A proline lodged within a helix stood out in this binding site, a helical surface otherwise rich in alanine and valine, with polar residues scattered among them. The target was a hydrophobic surface binding protein A-domain-containing protein from Aspergillus, and its partner was an 85-residue minibinder. Every structure you will meet here was computed, and every change in binding came from a model's assessment of those structures, not from measurement.

Here is the target sequence: MKFLYSFITLLGGVAAQGIFLDDLNQKISPQVTKLAEDVQGFPESGLDGALAVDSDAKDLVTILDSATENARGQGSYSQVTGVALTADIAPVVTTLDDLLSGLSAKKDDFNALTLPEGSLILSDLQKLNQSTVDYANALVDAAPVLQVVAMIAIRDNIAAAFEQAIDAYTP

And here is the starting binder: SLRVVMYAVAKSFIGIAIEEIKEAGLSPEESKELLDEVEELLDELDEAVDEIDDDDFIDEVKDIIQELVKVLKKVERYKARKRRQ

Modelled complex:
């Protein structure tokens, strides 16, 4: 199936999508939503909720690392793909920004759960930051010239959100 | 903020689409059709940005950009049709 035809998103249809859109919409987006729900449910969810945050953050790292490998293997996307990616990434980044803000706001509650291995959330944030920025960089590297600036701006927004959350958890 | 980034990106994509339509070598009728569609999307973006802090803003920008994808696909179809003639 031709790549351009995959951009015609029809509701209720199963369309063959490029690997870029499949990884984003079928793997990354649902996992970001799941992690955001874990953060939202804490501290009412207690220790089990904090462990779910840790587990789901680690799963998201795995998903992002796989998506980075796929993006690097594909190597490039068309301008139409880049515009579609930007449309679909925006709400995912919104959810990611919200969950990072939630982690920052709840730092005292999370830090009250001192684990034997040290700061659980700081370690999760550092790994997730690296994997998310690596994925964003793979999208930048694959972008056609006219799409590069847009993808860089999105990457920089993501990096700034992680920096703020990591700073909140750093003594 | 992401809201400002997405406004700027959508505005840039609309500008790129306008240039693509102008350079595509389409008939005057095809060019007018597509430029009218893009102008409508620009108007929608300008209205959306007036409420940039609204909860729906990012979804509205997503919808605008998704409609722009449809325009870009029409440009490619029209270009391919002309090459087959």
């Amino acid at each position: 199936m031709k790549f351009l035809y995959s951009f015609i998103t029809l509701l209720g249809g199963v369309a063959a999508q490029g690997i870029f859109l499949d990884d984003l919409n079928q793997k990354i987006s649902p996992q970001v939503t799941k992690l955001a729900e874990d953060v939202q449910g804490f501290p009412e969810s207690g220790l089990d909720g904090a462990l779910a945050v840790d587990s789901d953050a680690k799963d998201l790292v795995t998903i992002l690392d796989s998506a980075t490998e796929n993006a690097r293997g594909q190597g490039s996307y068309s301008q139409v793909t880049g515009v579609a990616l930007t449309a679909d990434i925006a709400p995912v980044v919104t959810t990611l920004d919200d969950l990072l803000s939630g982690l920052s706001a709840k730092k005292d509650d999370f830090n009250a759960l001192t684990l034997p291995e040290g700061s659980l959330i700081l370690s999760d944030l550092q790994k997730l930051n690296q994997s998310t920025v690596d994925y964003a960089n793979a999208l930048v590297d694959a972008a056609p010239v006219l799409q590069v600036v847009a993808m860089i701006a999105i990457r920089d927004n993501i990096a700034a959100a992680f920096e703020q959350a990591i700073d909140a958890y750093t003594p | 903020s992401l809201r400002v980034v997405m406004y700027a990106v959508a505005k840039s994509f609309i500008g790129i689409a306008i240039e693509e339509i102008k350079e595509a070598g389409l008939s005057p009728e095809e060019s007018k059709e597509l430029l009218d569609e893009v102008e409508e999307l620009l108007d929608e973006l300008d209205e959306a940005v007036d409420e940039i802090d609204d909860d729906d803003f990012i979804d509205e920008v997503k919808d605008i950009i998704q409609e722009l994808v449809k325009v870009l696909k029409k440009v490619e179809r029209y270009k391919a049709r002309k090459r087959r003639q």

The binder laid its first and third helices against the site, the third crossing that proline, Pro91. To keep the chains apart, remember that every residue I name from 79 upward is the target's, and every lower number is the binder's. Each step mutated the running best and was compared with it.

We begin on the first helix, with Ile16Val and Glu20Asp. Ile16 had rested against the target's Leu146, while Glu20 hydrogen-bonded to Gln79. The pair ranked higher and became the running best. Both shorter side chains kept the same partners, so the contacts did not explain the gain.

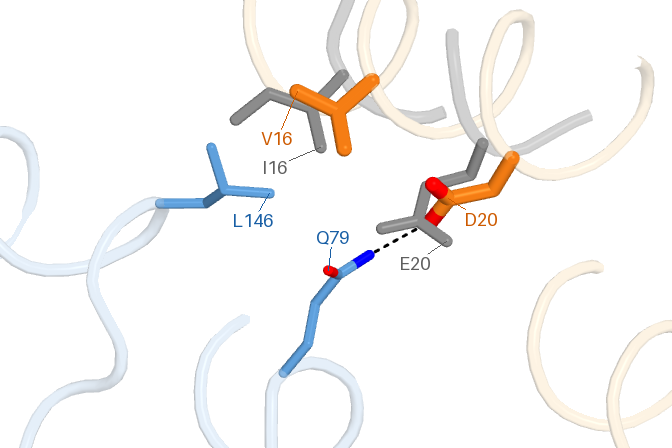
Ile16Val and Glu20Asp are shown beside Gln79 and Leu146, with old side chains gray, new ones orange and target residues blue. The close-ups each come from a single predicted structure, whose polar contacts are dashed; some don't hold up in repeat predictions, and the text doesn't count them.

Next came Phe13Val and Lys73Ser. The ring of Phe13 had covered Val83, Thr86, Gln147 and Ala150, and Lys73, on the third helix, lay against Val80. This combination was predicted to weaken binding greatly and was dropped. The model could not place the binder with confidence. Shortening both residues may have removed too much contact surface.

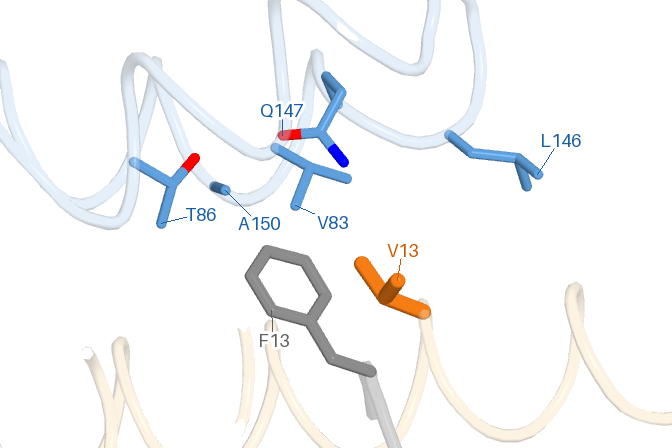
Phe13Val is shown with the target's Val83, Thr86, Leu146, Gln147 and Ala150.

The following step combined Phe13Gln, at that same ring over Val83 and Thr86, with Val16Ile, restoring the original residue beside Leu146. The design ranked far higher, and both mutations were kept. Gln13 still leaned on Val83 and Thr86, but it also hydrogen-bonded to Thr86 and Gln147, while Ile16 continued to touch Leu146. Glutamine plausibly suited this mixed patch, offering methylenes for packing and an amide for the polar groups, though this step alone could not assign the credit.

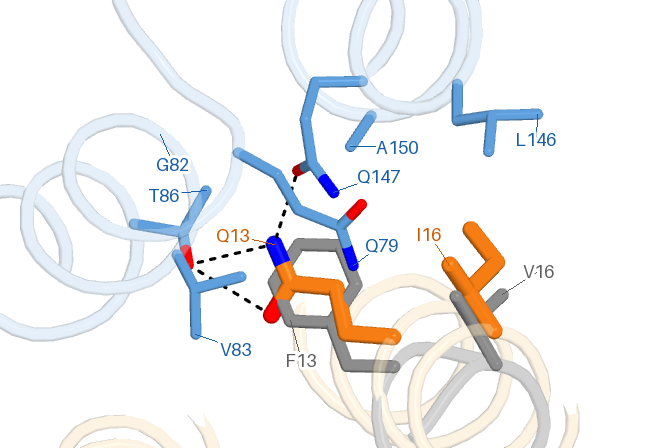
Phe13Gln and Val16Ile are shown among target residues including Val83, Thr86, Leu146 and Gln147.

On the third helix, Val69Leu and Leu72Ser replaced a valine touching Val83 and Ala84 and a leucine touching Val83. Together they were expected to hurt badly, and neither was retained. Leu69 kept its partners, but Ser72 made no lasting contact, and the binder shifted, pulling Leu2 away from Thr94 and Asn157. Added bulk at one position or lost hydrophobic cover at the other could have unseated it.

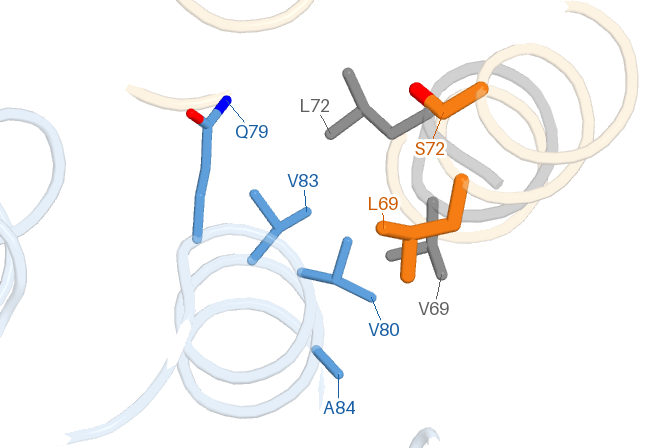
Val69Leu and Leu72Ser are shown near the target's Gln79, Val80, Val83 and Ala84.

Then Leu2Trp changed a residue at the start of the first helix, where leucine had met Val93, Thr94 and Asn157. It was predicted to strengthen binding and joined the running best. Tryptophan retained those neighbors, reached Ala90 and Ile154, and hydrogen-bonded to Thr94 and the backbone of Ala90. The indole probably helped both by spanning more nonpolar surface and by supplying an NH donor that leucine lacks.

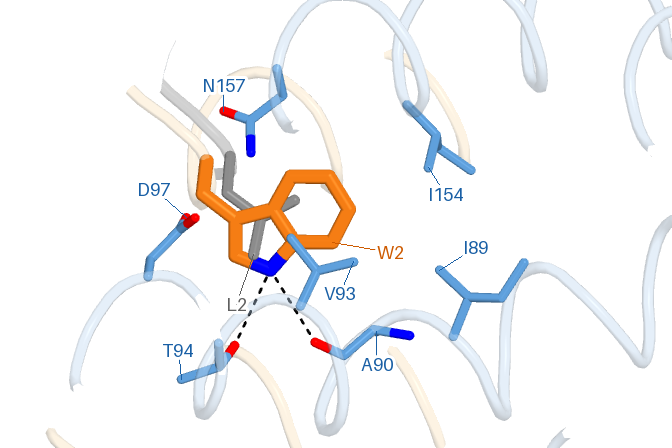
Leu2Trp is shown among target residues including Ala90, Val93, Thr94, Ile154 and Asn157.

Val9Ala and Val69Glu altered both helices at once. Val9 had sat against Thr86 and Ala150, and Val69 against Val83 and Ala84. The result ranked lower and was set aside. Ala9 only grazed its partners, Glu69 kept Ala84 but lost Val83, and Trp2 lost its hydrogen bond to the Ala90 backbone. Thinner packing, or a charge beside a nonpolar patch, could account for the decline.

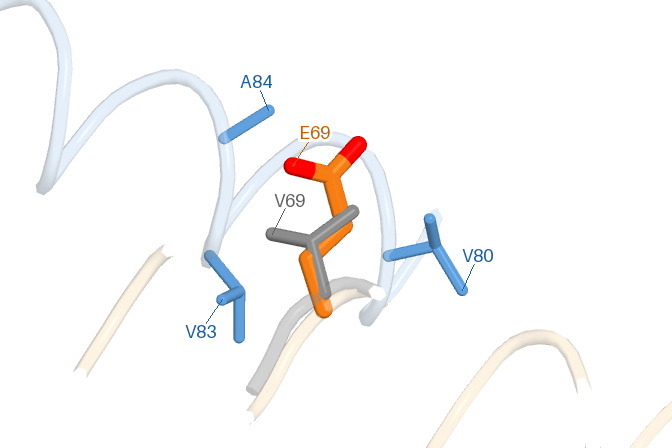
Val69Glu is shown with the target's Val80, Val83 and Ala84.

Near the proline came Ile58Phe and Lys62Phe. Ile58 had touched Ala90, and Lys62 had stretched along Ala87 and Pro91. Binding was predicted to weaken sharply, so the running best stood. Phe58 contacted Thr94 instead, and Phe62 lay on Ala90 and Pro91. Across the interface, Trp2 lost its bond to the Ala90 backbone and Gln13 its bond to Thr86. The two rings may have been too bulky to let the first helix sit as before.

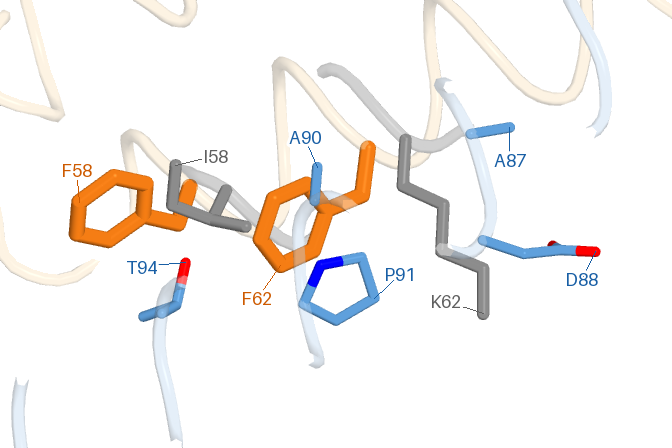
Ile58Phe and Lys62Phe are shown with the target's Ala87, Asp88, Ala90, Pro91 and Thr94.

Met6Leu exchanged a first-helix residue that rested on Ala90. It ranked about level with the running best and was not adopted. Leucine touched the same alanine, and the backbone of Trp2 gained a hydrogen bond to Asn157. Either hydrophobic side chain seemed adequate to cover this small methyl group.

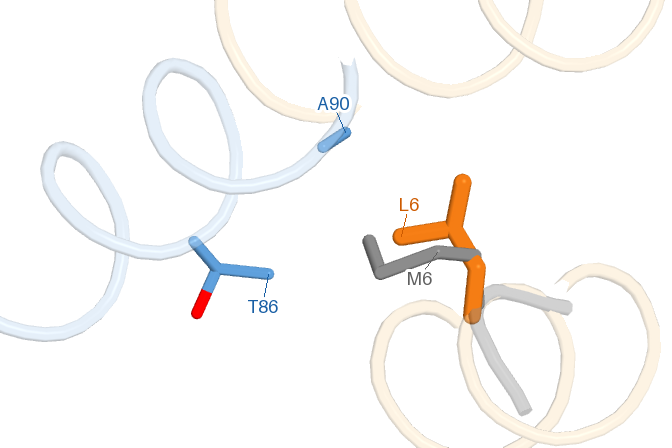
Met6Leu is shown beside the target's Thr86 and Ala90.

The next step was Gln13Phe alone, replacing the glutamine that packed on Val83 and Thr86 and hydrogen-bonded to Thr86 and Gln147. This reversal was expected to hurt severely, and glutamine stayed. No reliable binding arrangement emerged. That supported a role for glutamine in the earlier gain, perhaps through its hydrogen bonds, although phenylalanine had been accommodated in the starting design.

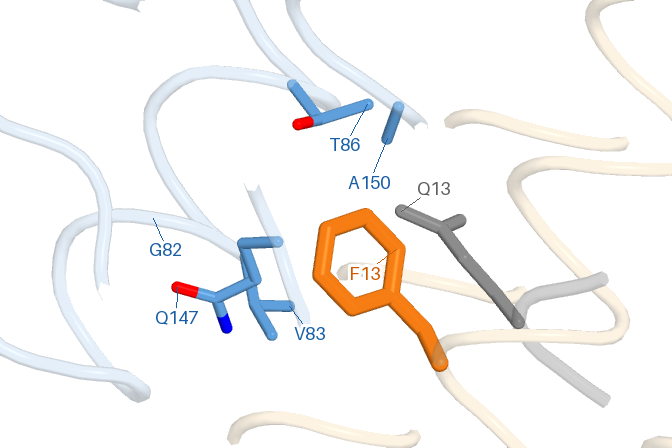
Gln13Phe is shown with the target's Gly82, Val83, Thr86, Gln147 and Ala150.

Ser1Trp changed the binder's first residue, a loop serine that only brushed Asn157. The mutant ranked lower and was discarded. Tryptophan scarcely touched Asn157 either, so the large ring found no real purchase, but the contacts gave no clear reason for the loss.

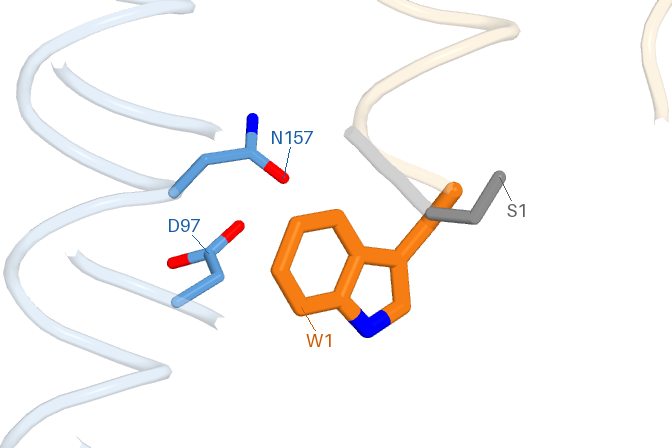
Ser1Trp is shown near the target's Asp97 and Asn157.

Val9Ile and Leu68Val enlarged the residue over Thr86 and Ala150 and shortened a third-helix residue over Val83. Predicted binding was essentially unchanged, and the pair was not taken forward. Ile9 additionally reached Ile154, and Val68 still met Val83. The binder's Lys62 formed a salt bridge with Asp88 and Gln66 a hydrogen bond to it, while Gln13 stopped packing on Thr86. Gains and losses may simply have balanced.

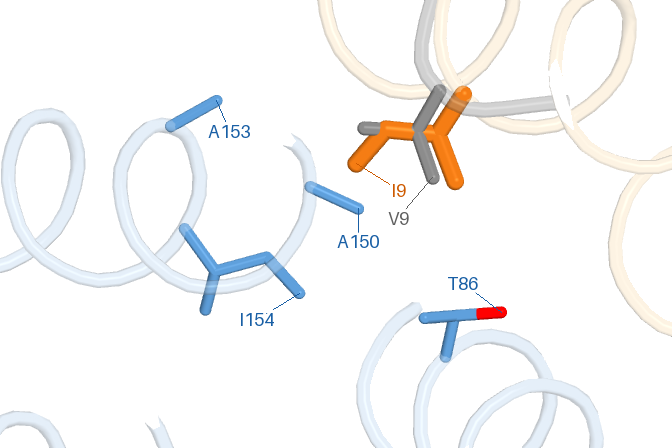
Val9Ile is shown with the target's Thr86, Ala150, Ala153 and Ile154.

Gln13Phe then returned alongside Val69Ala, removing the amide bonded to Thr86 and Gln147 and trimming the valine over Val83 and Ala84. The design ranked about the same as the running best, which remained in place. Phe13 covered Val83, Thr86, Gln147 and Ala150, and Ala69 kept the valine's partners. Compare that with Gln13Phe alone: shrinking residue 69 apparently offset the penalty. Both positions touched Val83, so alanine might have given the ring room to settle, though the contacts did not establish this.

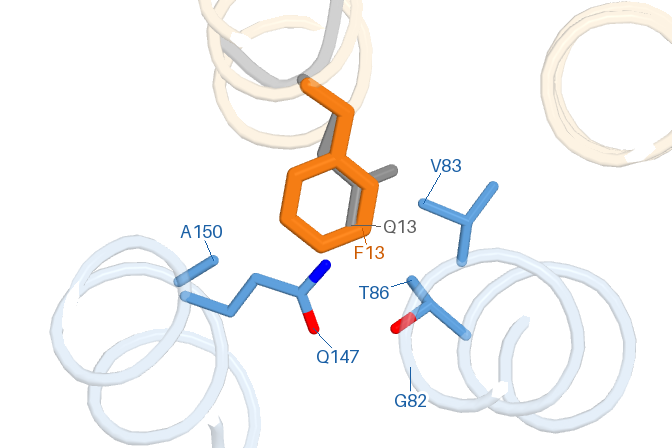
Gln13Phe is shown amid the target's Gly82, Val83, Thr86, Gln147 and Ala150.

Another step paired Gln13Phe with Tyr78Leu. Gln13 had its usual hold on Val83, Thr86 and Gln147, whereas the binder's Tyr78, on the third helix, had no consistent target contact. This design ranked far lower and was rejected. As with Gln13Phe alone, the binder's placement was uncertain, suggesting that a change outside the interface did little to accommodate the ring.

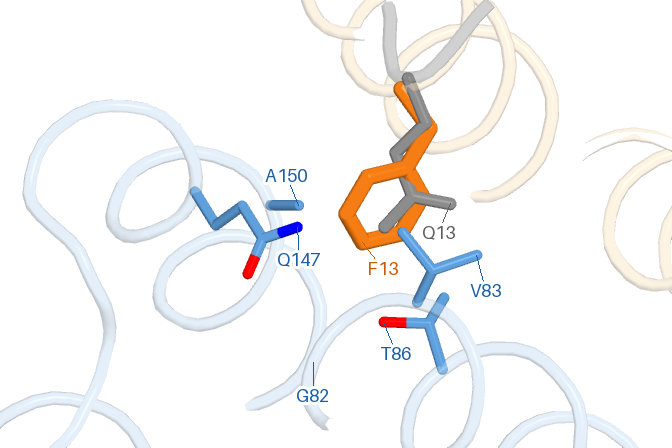
The target's Gly82, Val83, Thr86, Gln147 and Ala150 are drawn around Gln13Phe.

Gln13Tyr and Leu72Tyr replaced the glutamine bonded to Thr86 and Gln147 and a leucine resting on Val83. They were expected neither to help nor to hurt appreciably, and were left behind. Tyr13 covered the patch phenylalanine had occupied and hydrogen-bonded to Thr86. Tyr72 touched Val80 instead of Val83, and Val9, Leu68 and Lys73 each lost packing. The hydroxyl of Tyr13 may have stood in for part of the amide, but the second mutation clouded that reading.

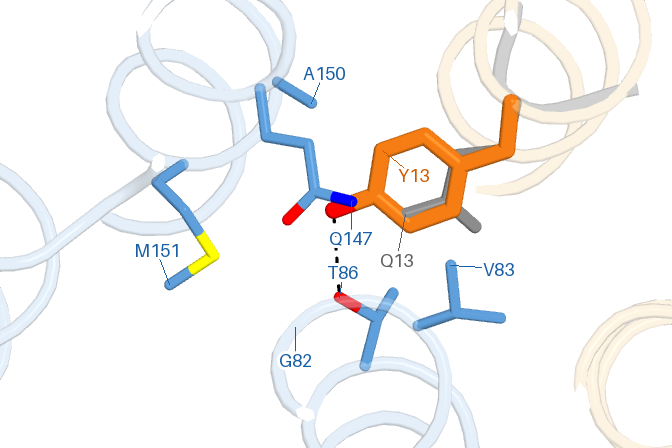
Gln13Tyr is shown among target residues including Val83, Thr86, Gln147 and Ala150.

Trp2Ile and Leu72His changed opposite ends of the interface. Trp2 had spread over Ala90, Val93, Thr94, Ile154 and Asn157, with hydrogen bonds to Ala90 and Thr94, while Leu72 lay on Val83. The pair was predicted to weaken binding and was not kept. Ile2 made only the contacts leucine once had, and His72 merely skimmed Gln79, Val80 and Val83. Losing the indole fitted the earlier result at position 2, though histidine could have contributed too.

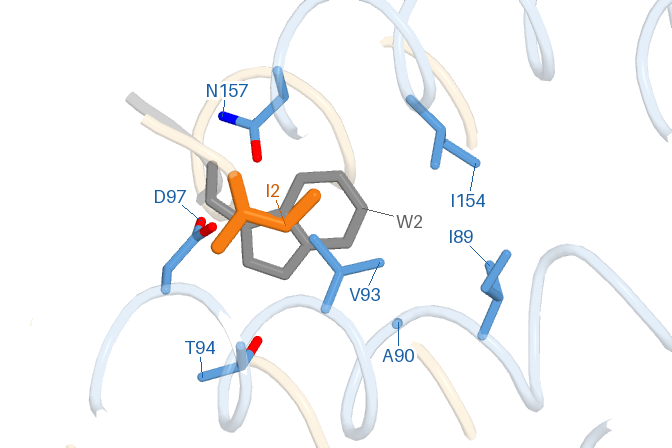
Trp2Ile is shown among target residues including Ala90, Val93, Thr94, Ile154 and Asn157.

Val5Leu lengthened a first-helix residue that touched Ala153. The ranking hardly moved, and valine stayed. Leucine reached Asn157 as well and Ile58 regained Pro91, but Leu68 lost Val83. There seemed to be room for a longer side chain here, with no net predicted benefit.

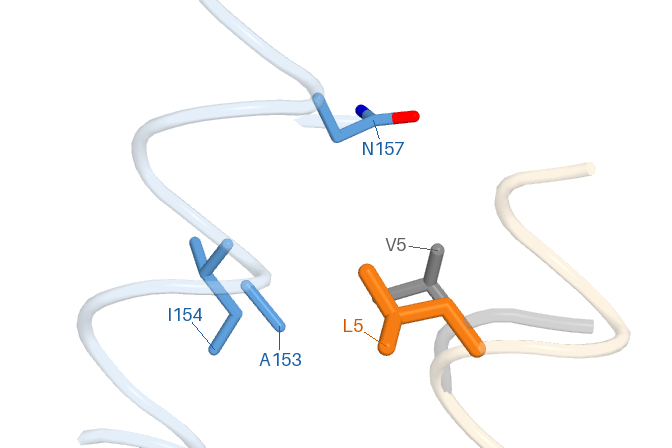
Val5Leu is shown with the target's Ala153, Ile154 and Asn157.

The best design overall was therefore the one reached with Leu2Trp. It also carried Phe13Gln and Glu20Asp, with position 16 back at isoleucine. It ranked far higher than the start, and its interface was predicted with confidence.

Here is its sequence: SWRVVMYAVAKSQIGIAIEDIKEAGLSPEESKELLDEVEELLDELDEAVDEIDDDDFIDEVKDIIQELVKVLKKVERYKARKRRQ

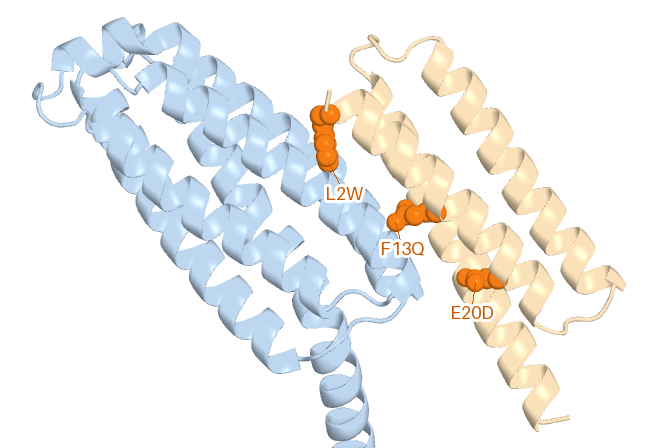
The whole final complex is shown with the target pale blue, the binder pale orange and side chains differing from the start as orange spheres.

So what did this target want? The predictions favored hydrophobic packing combined with well-placed hydrogen bonds. At binder position 2 they preferred tryptophan, covering the surface around Val93 and Ile154 while bonding to Ala90 and Thr94. At position 13 they favored glutamine, facing Thr86 and Gln147. Aromatic rings matched it only when accompanied by a mutation at 69 or 72.

Around those anchors, the modelled interface relied on moderate-sized nonpolar side chains: positions 5, 6, 9 and 16 on the first helix, and 58, 65, 68, 69 and 72 on the third, with Lys62 lying along Ala87 and Pro91 and Lys73 against Val80. Conservative swaps at 5, 6, 9 and 68 made little predicted difference, and Asp20 had no steady contact in the end.

The predictions argued against tryptophan at position 1, paired phenylalanines near the proline, and phenylalanine at 13 without a compensating change. Designs that shrank position 9 to alanine, or put glutamate, serine or histidine into the cluster over Val83, also ranked lower, though each carried a second mutation. On this evidence, the predictions favored keeping that cluster nonpolar and placing hydrogen-bonding groups where the target offered them a partner.